Engineer: What stands out at this site is an arginine on the target, a positive charge in the middle of the surface the binder covers. The target is an AP2 domain-containing protein from Micromonospora, and the binder is a nanobody. Residues are numbered straight along each chain, not by an antibody scheme.

Target sequence: MRIERHWWNGDRSLRGRRDVYIRTDGQRWEVEAQTGGIAGRSKLHPCPGRASAEILADAWRGGRPEWREVVA

Starting nanobody: QVQLQESGGGLVQAGGSLRLTCALSERIPNVIEVGWFRQPPGKEREFVASLDLTLGFTHYTDSVKGRFTISRDNAENTLYLQMNSLKTEDTAVYYCAARSSETSTSRSRPIYWGQGTQVTVSS

The predicted pose of the binder on its target:
């Protein structure tokens, strides 16, 4: 599955870094909440479609304004 | 079917230097972050250094700051760890790792690991 959308909380520190991803293969959708990059942990949640994935990804960002979308 | 392969380990005197190399397979889809980890004798694997290929920043564990440097060459398939001012406590099996943006399944985080290379620092 490829990354469809990616947000980063703007924190450059090893422990404070957070990322949220929406992934898809065109049929399946999932959201990942990533803490601490390669040294850290992930939580993955499958979604029935794009709309539910975008709702969950927004919820996991908690409405916080420091989050920025990472453009490929 | 080796996806990451470390090399450059060995025996070195304290105060010396060593450069580890990690060859990444072209078959790893869309690598977004790379790193080095180590497992000292009788201890769990621990983080050493990372390089984020999307955001461009690096991290080091405190005990190696100023002594170790993570880098990647222009070919983008080779990762390095330059280790200077080596100490006996740096003795460990060193592993390279790559985090991919893509998965083959929706359940797992796609981190690929090498087999490890032994670094032994003698006093």
């Amino acid at each position: 599955m490829r990354i469809e959308r990616h947000w980063w909380n703007g924190d450059r520190s090893l422990r404070g870094r957070r990322d949220v991803y929406i992934r898809t293969d065109g049929q399946r959708w999932e959201v990942e909440a990533q803490t601490g990059g390669i040294a850290g942990r992930s939580k993955l949640h499958p979604c029935p479609g794009r709309a539910s994935a975008e709702i969950l990804a927004d919820a996991w960002r908690g409405g916080r304004p420091e989050w920025r979308e990472v453009v490929a | 079917q080796v996806q990451l392969q470390e090399s450059g380990g060995g025996l070195v005197q304290a105060g010396g230097s060593l450069r580890l190399t990690c060859a990444l397979s072209e078959r790893i889809p869309n690598v977004i972050e790379v790193g080095w980890f180590r497992q000292p004798p009788g201890k769990e694997r621990e983080f050493v250094a990372s390089l984020d290929l999307t955001l461009g920043f690096t991290h080091y564990t405190d005990s190696v700051k100023g002594r170790f440097t993570i880098s990647r060459d222009n070919a983008e398939n080779t990762l390095y760890l330059q280790m200077n001012s080596l100490k006996t406590e740096d003795t460990a099996v060193y592993y390279c790792a790559a985090r991919s943006s893509e998965t083959s399944t929706s359940r797992s985080r796609p981190i690929y690991w090498g087999q490890g290379t032994q670094v032994t620092v003698s006093s």

What holds the two together at the start?

Analyst: The arginine is target Arg17. Binder Glu33 in CDR1 and Asp52 in CDR2 both form salt bridges with it. Around it, binder Leu55 and Phe57 pack on target Trp8, His59 hydrogen-bonds to the backbone of Arg12 and Leu14, and CDR3 runs along Met1, Ile3 and Arg23. The structures and the binding effects are all computed; plausible as they may be, none has been measured.

Engineer: Round one is E33N/L55I/H59W, one swap in CDR1 and two in CDR2. How does it fare?

Analyst: It is predicted to bind far worse than the starting design, which stays the working design. Glu33 bridges Arg17, Leu55 packs on Trp8 and Val70, and His59 holds the loop backbone. With all three changed, the model finds no reliable placement, so there are no new contacts to compare. Asparagine has no charge to offer Arg17, which may contribute, but the three effects can't be separated.

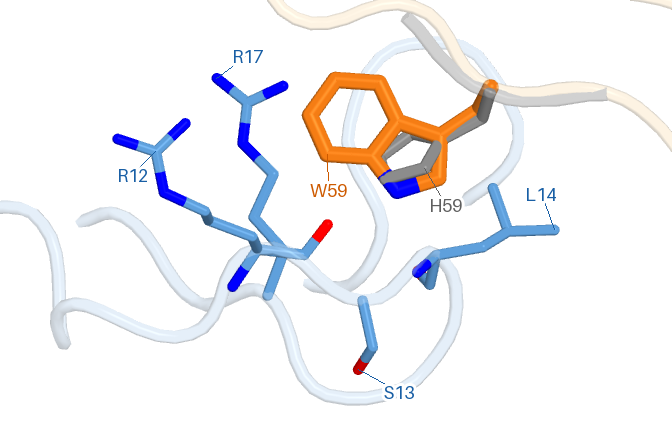
Close-up of H59W laid onto the earlier design's pose, old side chain gray, new one orange, with target residues Arg12, Ser13, Leu14 and Arg17 in blue. The close-ups each come from a single predicted structure, whose polar contacts are dashed; the discussion ignores those that don't recur across predictions.

Engineer: Next is T105R, alone, in CDR3.

Analyst: Predicted binding is essentially unchanged, and the swap isn't kept. Thr105 has no lasting contact with the target. Arg105 comes near target Arg28, another positive charge, so the longer side chain probably finds little to gain there.

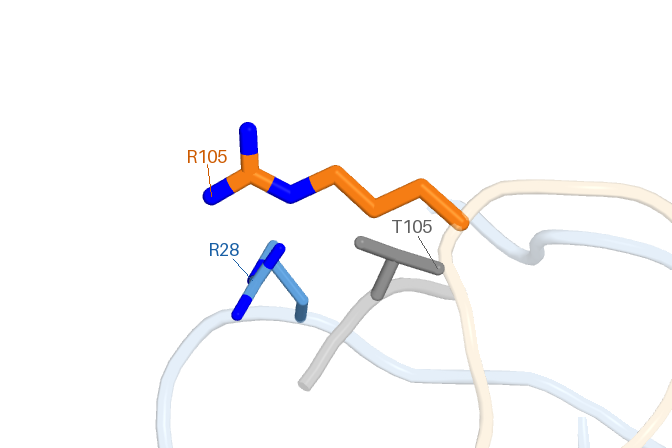
Close-up of T105R with target residue Arg28.

Engineer: And S101T, also in CDR3?

Analyst: This one comes out level in the prediction, so the working design stays as it is. Thr101 does what Ser101 did: it packs on target Ile3, and its backbone hydrogen-bonds to Arg23. Nearby, Arg99 gains packing on Gln34 while Thr103 loses its backbone pairing with Met1. Serine and threonine are both small and polar, which probably explains the tie.

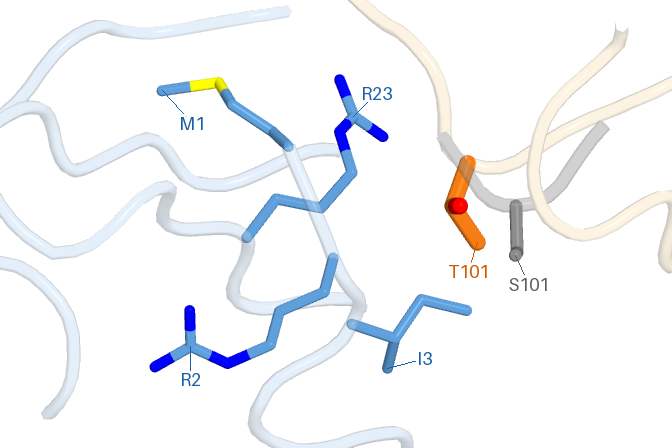
Close-up of S101T with target residues Met1, Arg2, Ile3 and Arg23.

Engineer: Then F57Y/T103E/S104G, one swap in CDR2 and two in CDR3.

Analyst: The modelled interaction gets much weaker, and none of the three is kept. Phe57 lies on Trp8, Arg12 and Arg17, Thr103 pairs with the backbone of Met1, and Ser104 has no steady contact. The model can't place the variant with confidence, so the contacts don't show which swap does the damage.

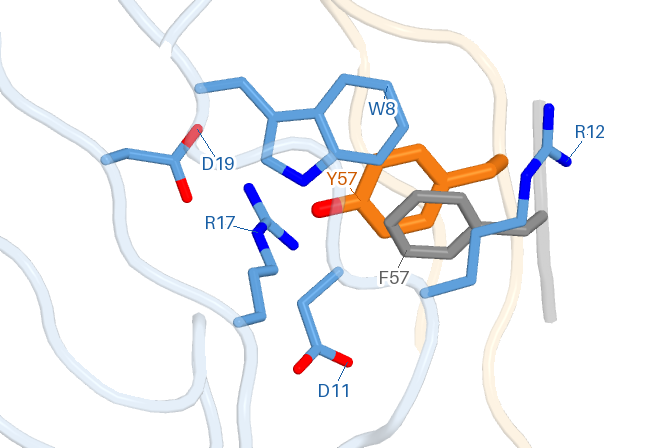
Close-up of F57Y with target residues Trp8, Asp11, Arg12, Arg17 and Asp19.

Engineer: What about S101D/R107L in CDR3?

Analyst: That pair is expected to hurt, so the starting design still stands. The contacts don't say why. Asp101 keeps the packing on Ile3 and the backbone hydrogen bond to Arg23, and residue 107 only grazes target Leu44 as either arginine or leucine. The blame can't be assigned to one swap.

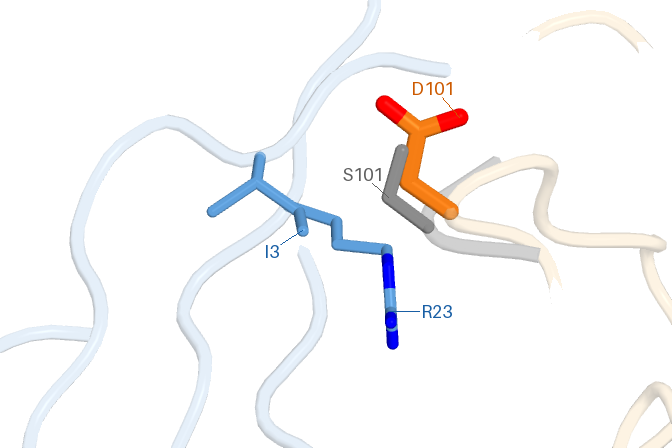
Close-up of S101D with target residues Ile3 and Arg23.

Engineer: S50R is a single swap in CDR2. Does it help?

Analyst: No, it comes out behind in the prediction and is dropped. Ser50 sits lightly against target Ile38. Arg50 ends up near Arg17, and His59 loses its hydrogen bonds to the backbone of Arg12 and Leu14. The likely reason is repulsion: a positive charge is a poor neighbour for Arg17.

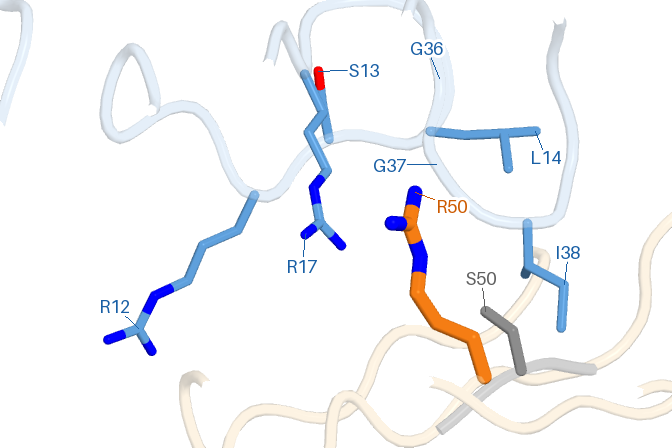
Close-up of S50R with target residues Arg12, Ser13, Leu14, Arg17, Gly36, Gly37 and Ile38.

Engineer: The next round is F57L/T105R, pairing a CDR2 swap with the CDR3 arginine seen earlier.

Analyst: Predicted binding is improved, and both swaps go into the working design. Leu57 still packs on Trp8, Arg12 and Arg17, as Phe57 did, and Arg105 has no steady contact here. Since T105R alone made no difference, F57L may carry much of the gain, perhaps because a smaller nonpolar side chain suits the spot. F57L is never modelled alone, though.

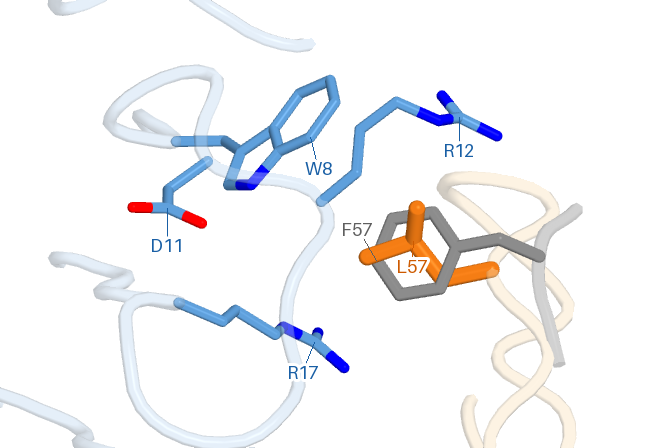
Close-up of F57L with target residues Trp8, Asp11, Arg12 and Arg17.

Engineer: On that new background comes E33K/A97M, in CDR1 and CDR3.

Analyst: It is predicted to bind far worse, and the working design keeps Glu33 and Ala97. Glu33 bridges Arg17 and also hydrogen-bonds to the backbone of Ile38, while Ala97 just brushes Ile38. No dependable pose comes back for the variant. Lysine would set positive against positive at Arg17, a likely part of the problem, though A97M may add to it.

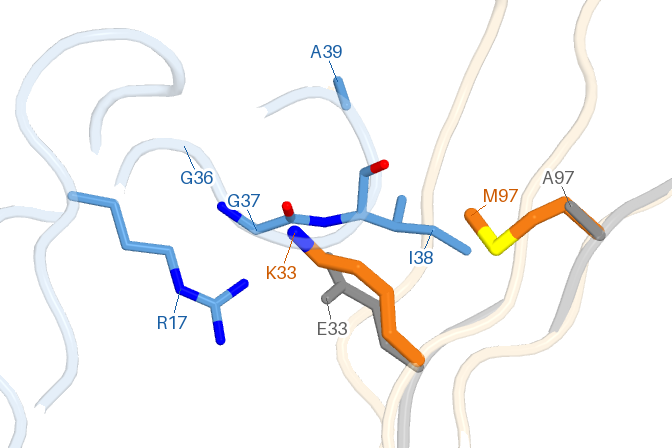
Close-up of E33K/A97M laid onto the earlier design's pose, with target residues Arg17, Gly36, Gly37, Ile38 and Ala39.

Engineer: T103Y, by itself in CDR3?

Analyst: Predicted binding is about the same, so Thr103 stays for now. Both residues pair with Met1 through the backbone and pack on Arg23. With the listed contacts alike, a tie is unsurprising.

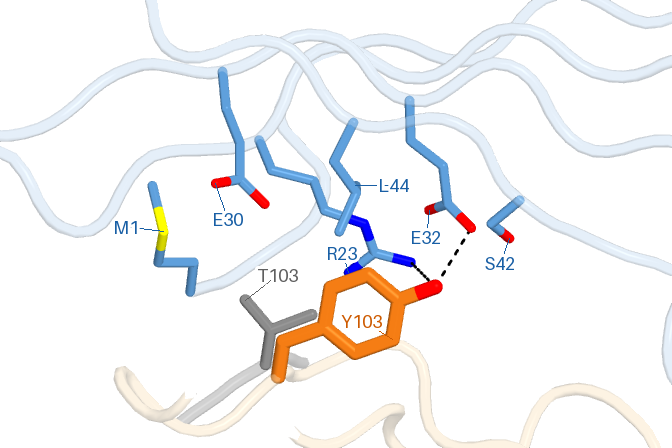
Close-up of T103Y with target residues Met1, Arg23, Glu30, Glu32, Ser42 and Leu44.

Engineer: Now three together: I32L in CDR1 with S104R and S108N in CDR3.

Analyst: I32L/S104R/S108N is neither ahead nor behind to any real degree, and isn't carried forward. Leu32 packs on Ile3 and Tyr21, which Ile32 only skims. Against that, Arg104 and Asn108 give up the slight contacts their serines had, Glu102 comes off Arg2, and Thr103 loses its pairing with Met1. Gains and losses may simply offset.

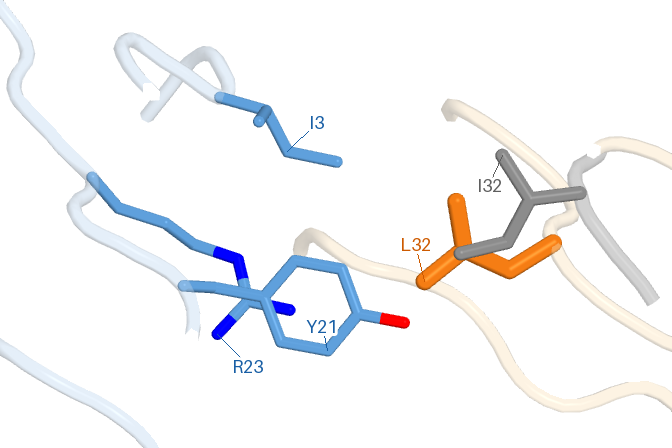
Close-up of I32L with target residues Ile3, Tyr21 and Arg23.

Engineer: T54V is a single CDR2 swap. What does it do?

Analyst: It is expected to help, and Val54 joins the working design. The contacts barely show it: Thr54 lightly touches His6 and Val70, whereas Val54 touches only Val70, and Glu102 loses its packing on Arg2. A nonpolar side chain may simply be more at home beside Val70.

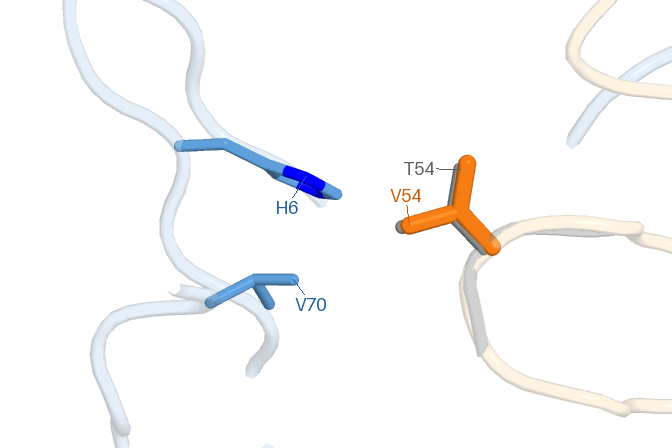
Close-up of T54V with target residues His6 and Val70.

Engineer: The following round is I28F/R99K/T103Y, one swap in CDR1 and two in CDR3.

Analyst: The modelled interaction gets stronger, and all three are kept. Arg99 hydrogen-bonds to Gln34 but sits close to Arg17 and Arg23. Lys99 keeps the Gln34 bond, packs on Tyr21 and forms a salt bridge with Glu32, away from Arg17. Tyr103 keeps its pairing with Met1 and adds a hydrogen bond to Glu30. Better-matched charges are a reasonable explanation. Phe28 touches nothing steadily, and T103Y alone was neutral, but the shares remain unknown.

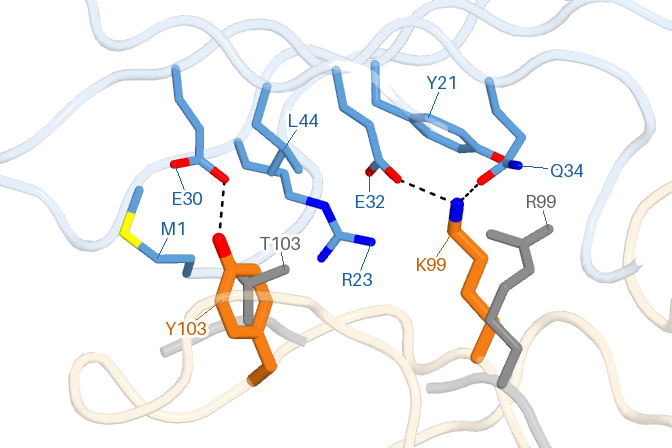
Close-up of R99K/T103Y with target residues Met1, Tyr21, Arg23, Glu30, Glu32, Gln34 and Leu44.

Engineer: V34L, in CDR1?

Analyst: No real change is predicted, so Val34 stays. Either side chain rests lightly on Ile38. Leu57 regains packing on Trp8 and Arg105 picks up Met1, yet neither shifts the outcome. Valine and leucine are similar nonpolar groups, which fits.

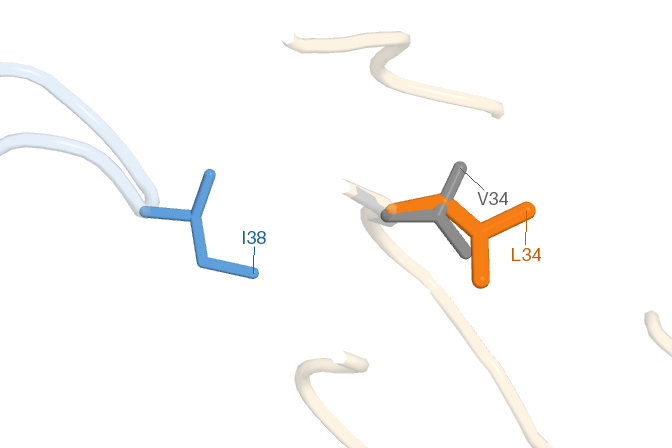
Close-up of V34L with target residue Ile38.

Engineer: K99R/Y103R puts two arginines into CDR3. How does that go?

Analyst: Predicted binding is reduced, and the working design keeps Lys99 and Tyr103. Arg99 loses the Glu32 salt bridge and returns to the neighbourhood of Arg17, although it bonds to Tyr21 and packs on Ile38. Arg103 gains a salt bridge with Glu30 but also crowds Arg23. Extra like-charge repulsion probably outweighs the new bridge.

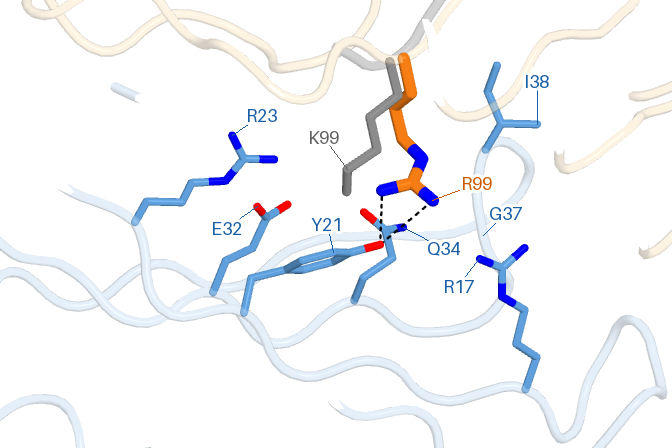
Close-up of K99R with target residues Arg17, Tyr21, Arg23, Glu32, Gln34, Gly37 and Ile38.

Engineer: And A97E, alone in CDR3?

Analyst: It lands far behind in the prediction, so Ala97 remains. Glu97 actually packs more fully on Ile38 than alanine does, while Arg105 loses its packing on Arg28. Pressing a charged group against a nonpolar isoleucine is the likely cost.

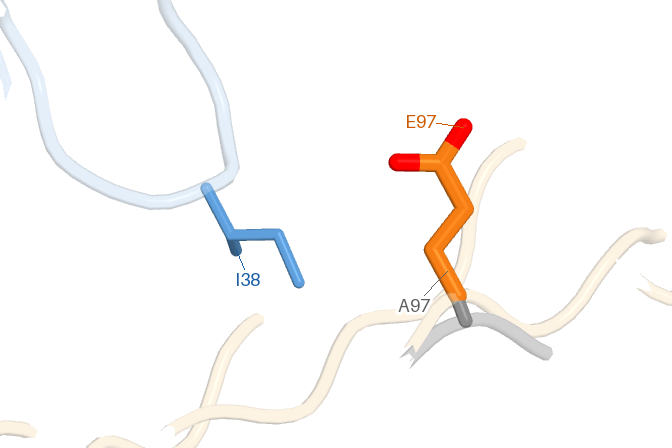
Close-up of A97E with target residue Ile38.

Engineer: Next, V34L/V54M/L55F, spread over CDR1 and CDR2.

Analyst: That trio is predicted to bind worse, and none of it is kept. Met54 packs on His6, and Phe55 reaches His6 and Arg17 as well as Leu55's partners, Trp8 and Val70. Meanwhile Leu57 loses Arg17. V34L was neutral alone, so suspicion falls on the two larger CDR2 side chains, perhaps through crowding.

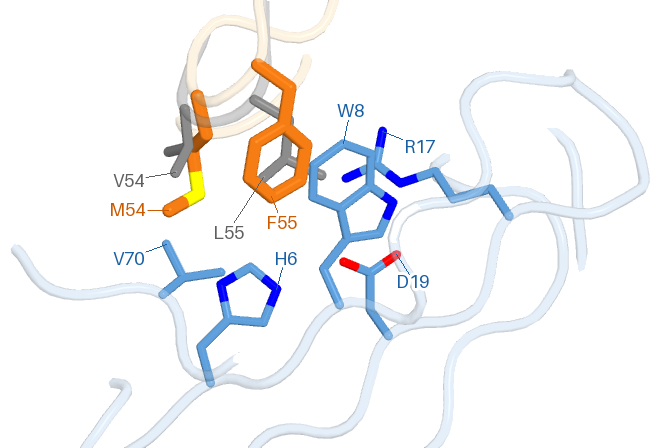
Close-up of V54M/L55F with target residues His6, Trp8, Arg17, Asp19 and Val70.

Engineer: E33Q/G35F/D52G changes two CDR1 positions and one in CDR2. What happens?

Analyst: The modelled interaction gets much weaker, and the working design stands. Glu33 and Asp52 both bridge Arg17, and Gly35 lies lightly against Ile38. The variant has no trustworthy pose. Removing both negative charges facing Arg17 probably matters, though the bulk of Phe35 could also contribute.

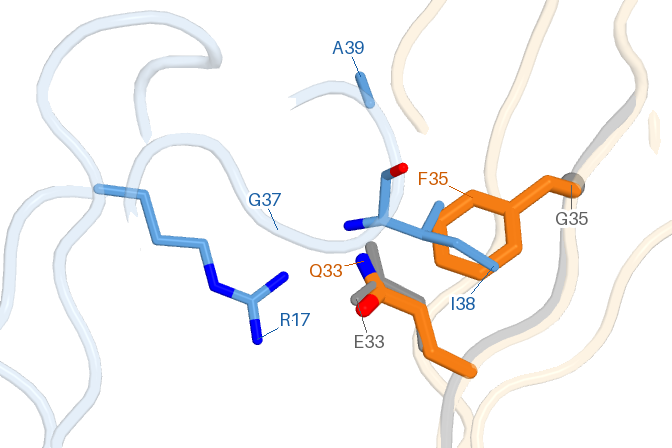
Close-up of E33Q/G35F laid onto the earlier design's pose, with target residues Arg17, Gly37, Ile38 and Ala39.

Engineer: That is the last swap. Where does the working design end up?

Analyst: The best design carries I28F/T54V/F57L/R99K/T103Y/T105R and is predicted to bind far better than the start. In its modelled interface, Arg105 also forms a salt bridge with target Asp25.

Final nanobody: QVQLQESGGGLVQAGGSLRLTCALSERFPNVIEVGWFRQPPGKEREFVASLDLVLGLTHYTDSVKGRFTISRDNAENTLYLQMNSLKTEDTAVYYCAAKSSEYSRSRSRPIYWGQGTQVTVSS

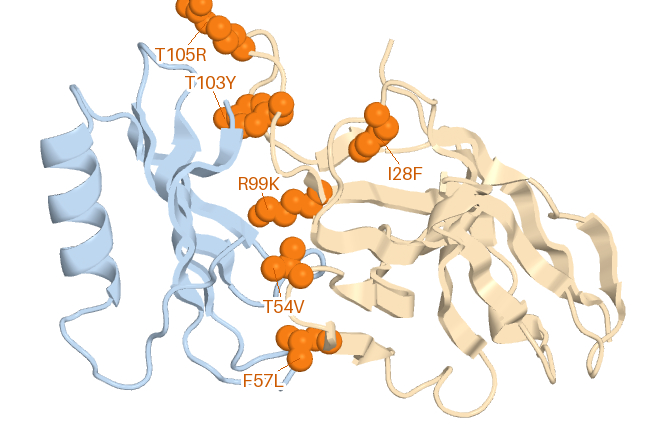
The whole final complex, target pale blue and binder pale orange, with the side chains that differ from the start as orange spheres.

Engineer: So what does this target want from a binder?

Analyst: The predictions favor negative charge facing Arg17, from Glu33 and Asp52. Every round that changes either one falls far behind, though always with other swaps alongside. Position 50 should stay small, since arginine alone hurts there, and position 97 small and uncharged.

Beside Trp8 and Val70, they favor modest nonpolar side chains: Leu55, Leu57 and Val54. Only T54V is tested alone; larger or more polar choices here lose in mixed rounds. His59 is worth keeping for its hold on the loop backbone, on the evidence of one mixed round.

In CDR3, Lys99 suits Glu32 and Gln34 better than arginine seems to, and Tyr103 works beside it, near Glu30. Position 101 accepts serine or threonine. What to avoid is more positive charge near Arg17 or Arg23, charge against Ile38, and the assumption that more contact means better binding.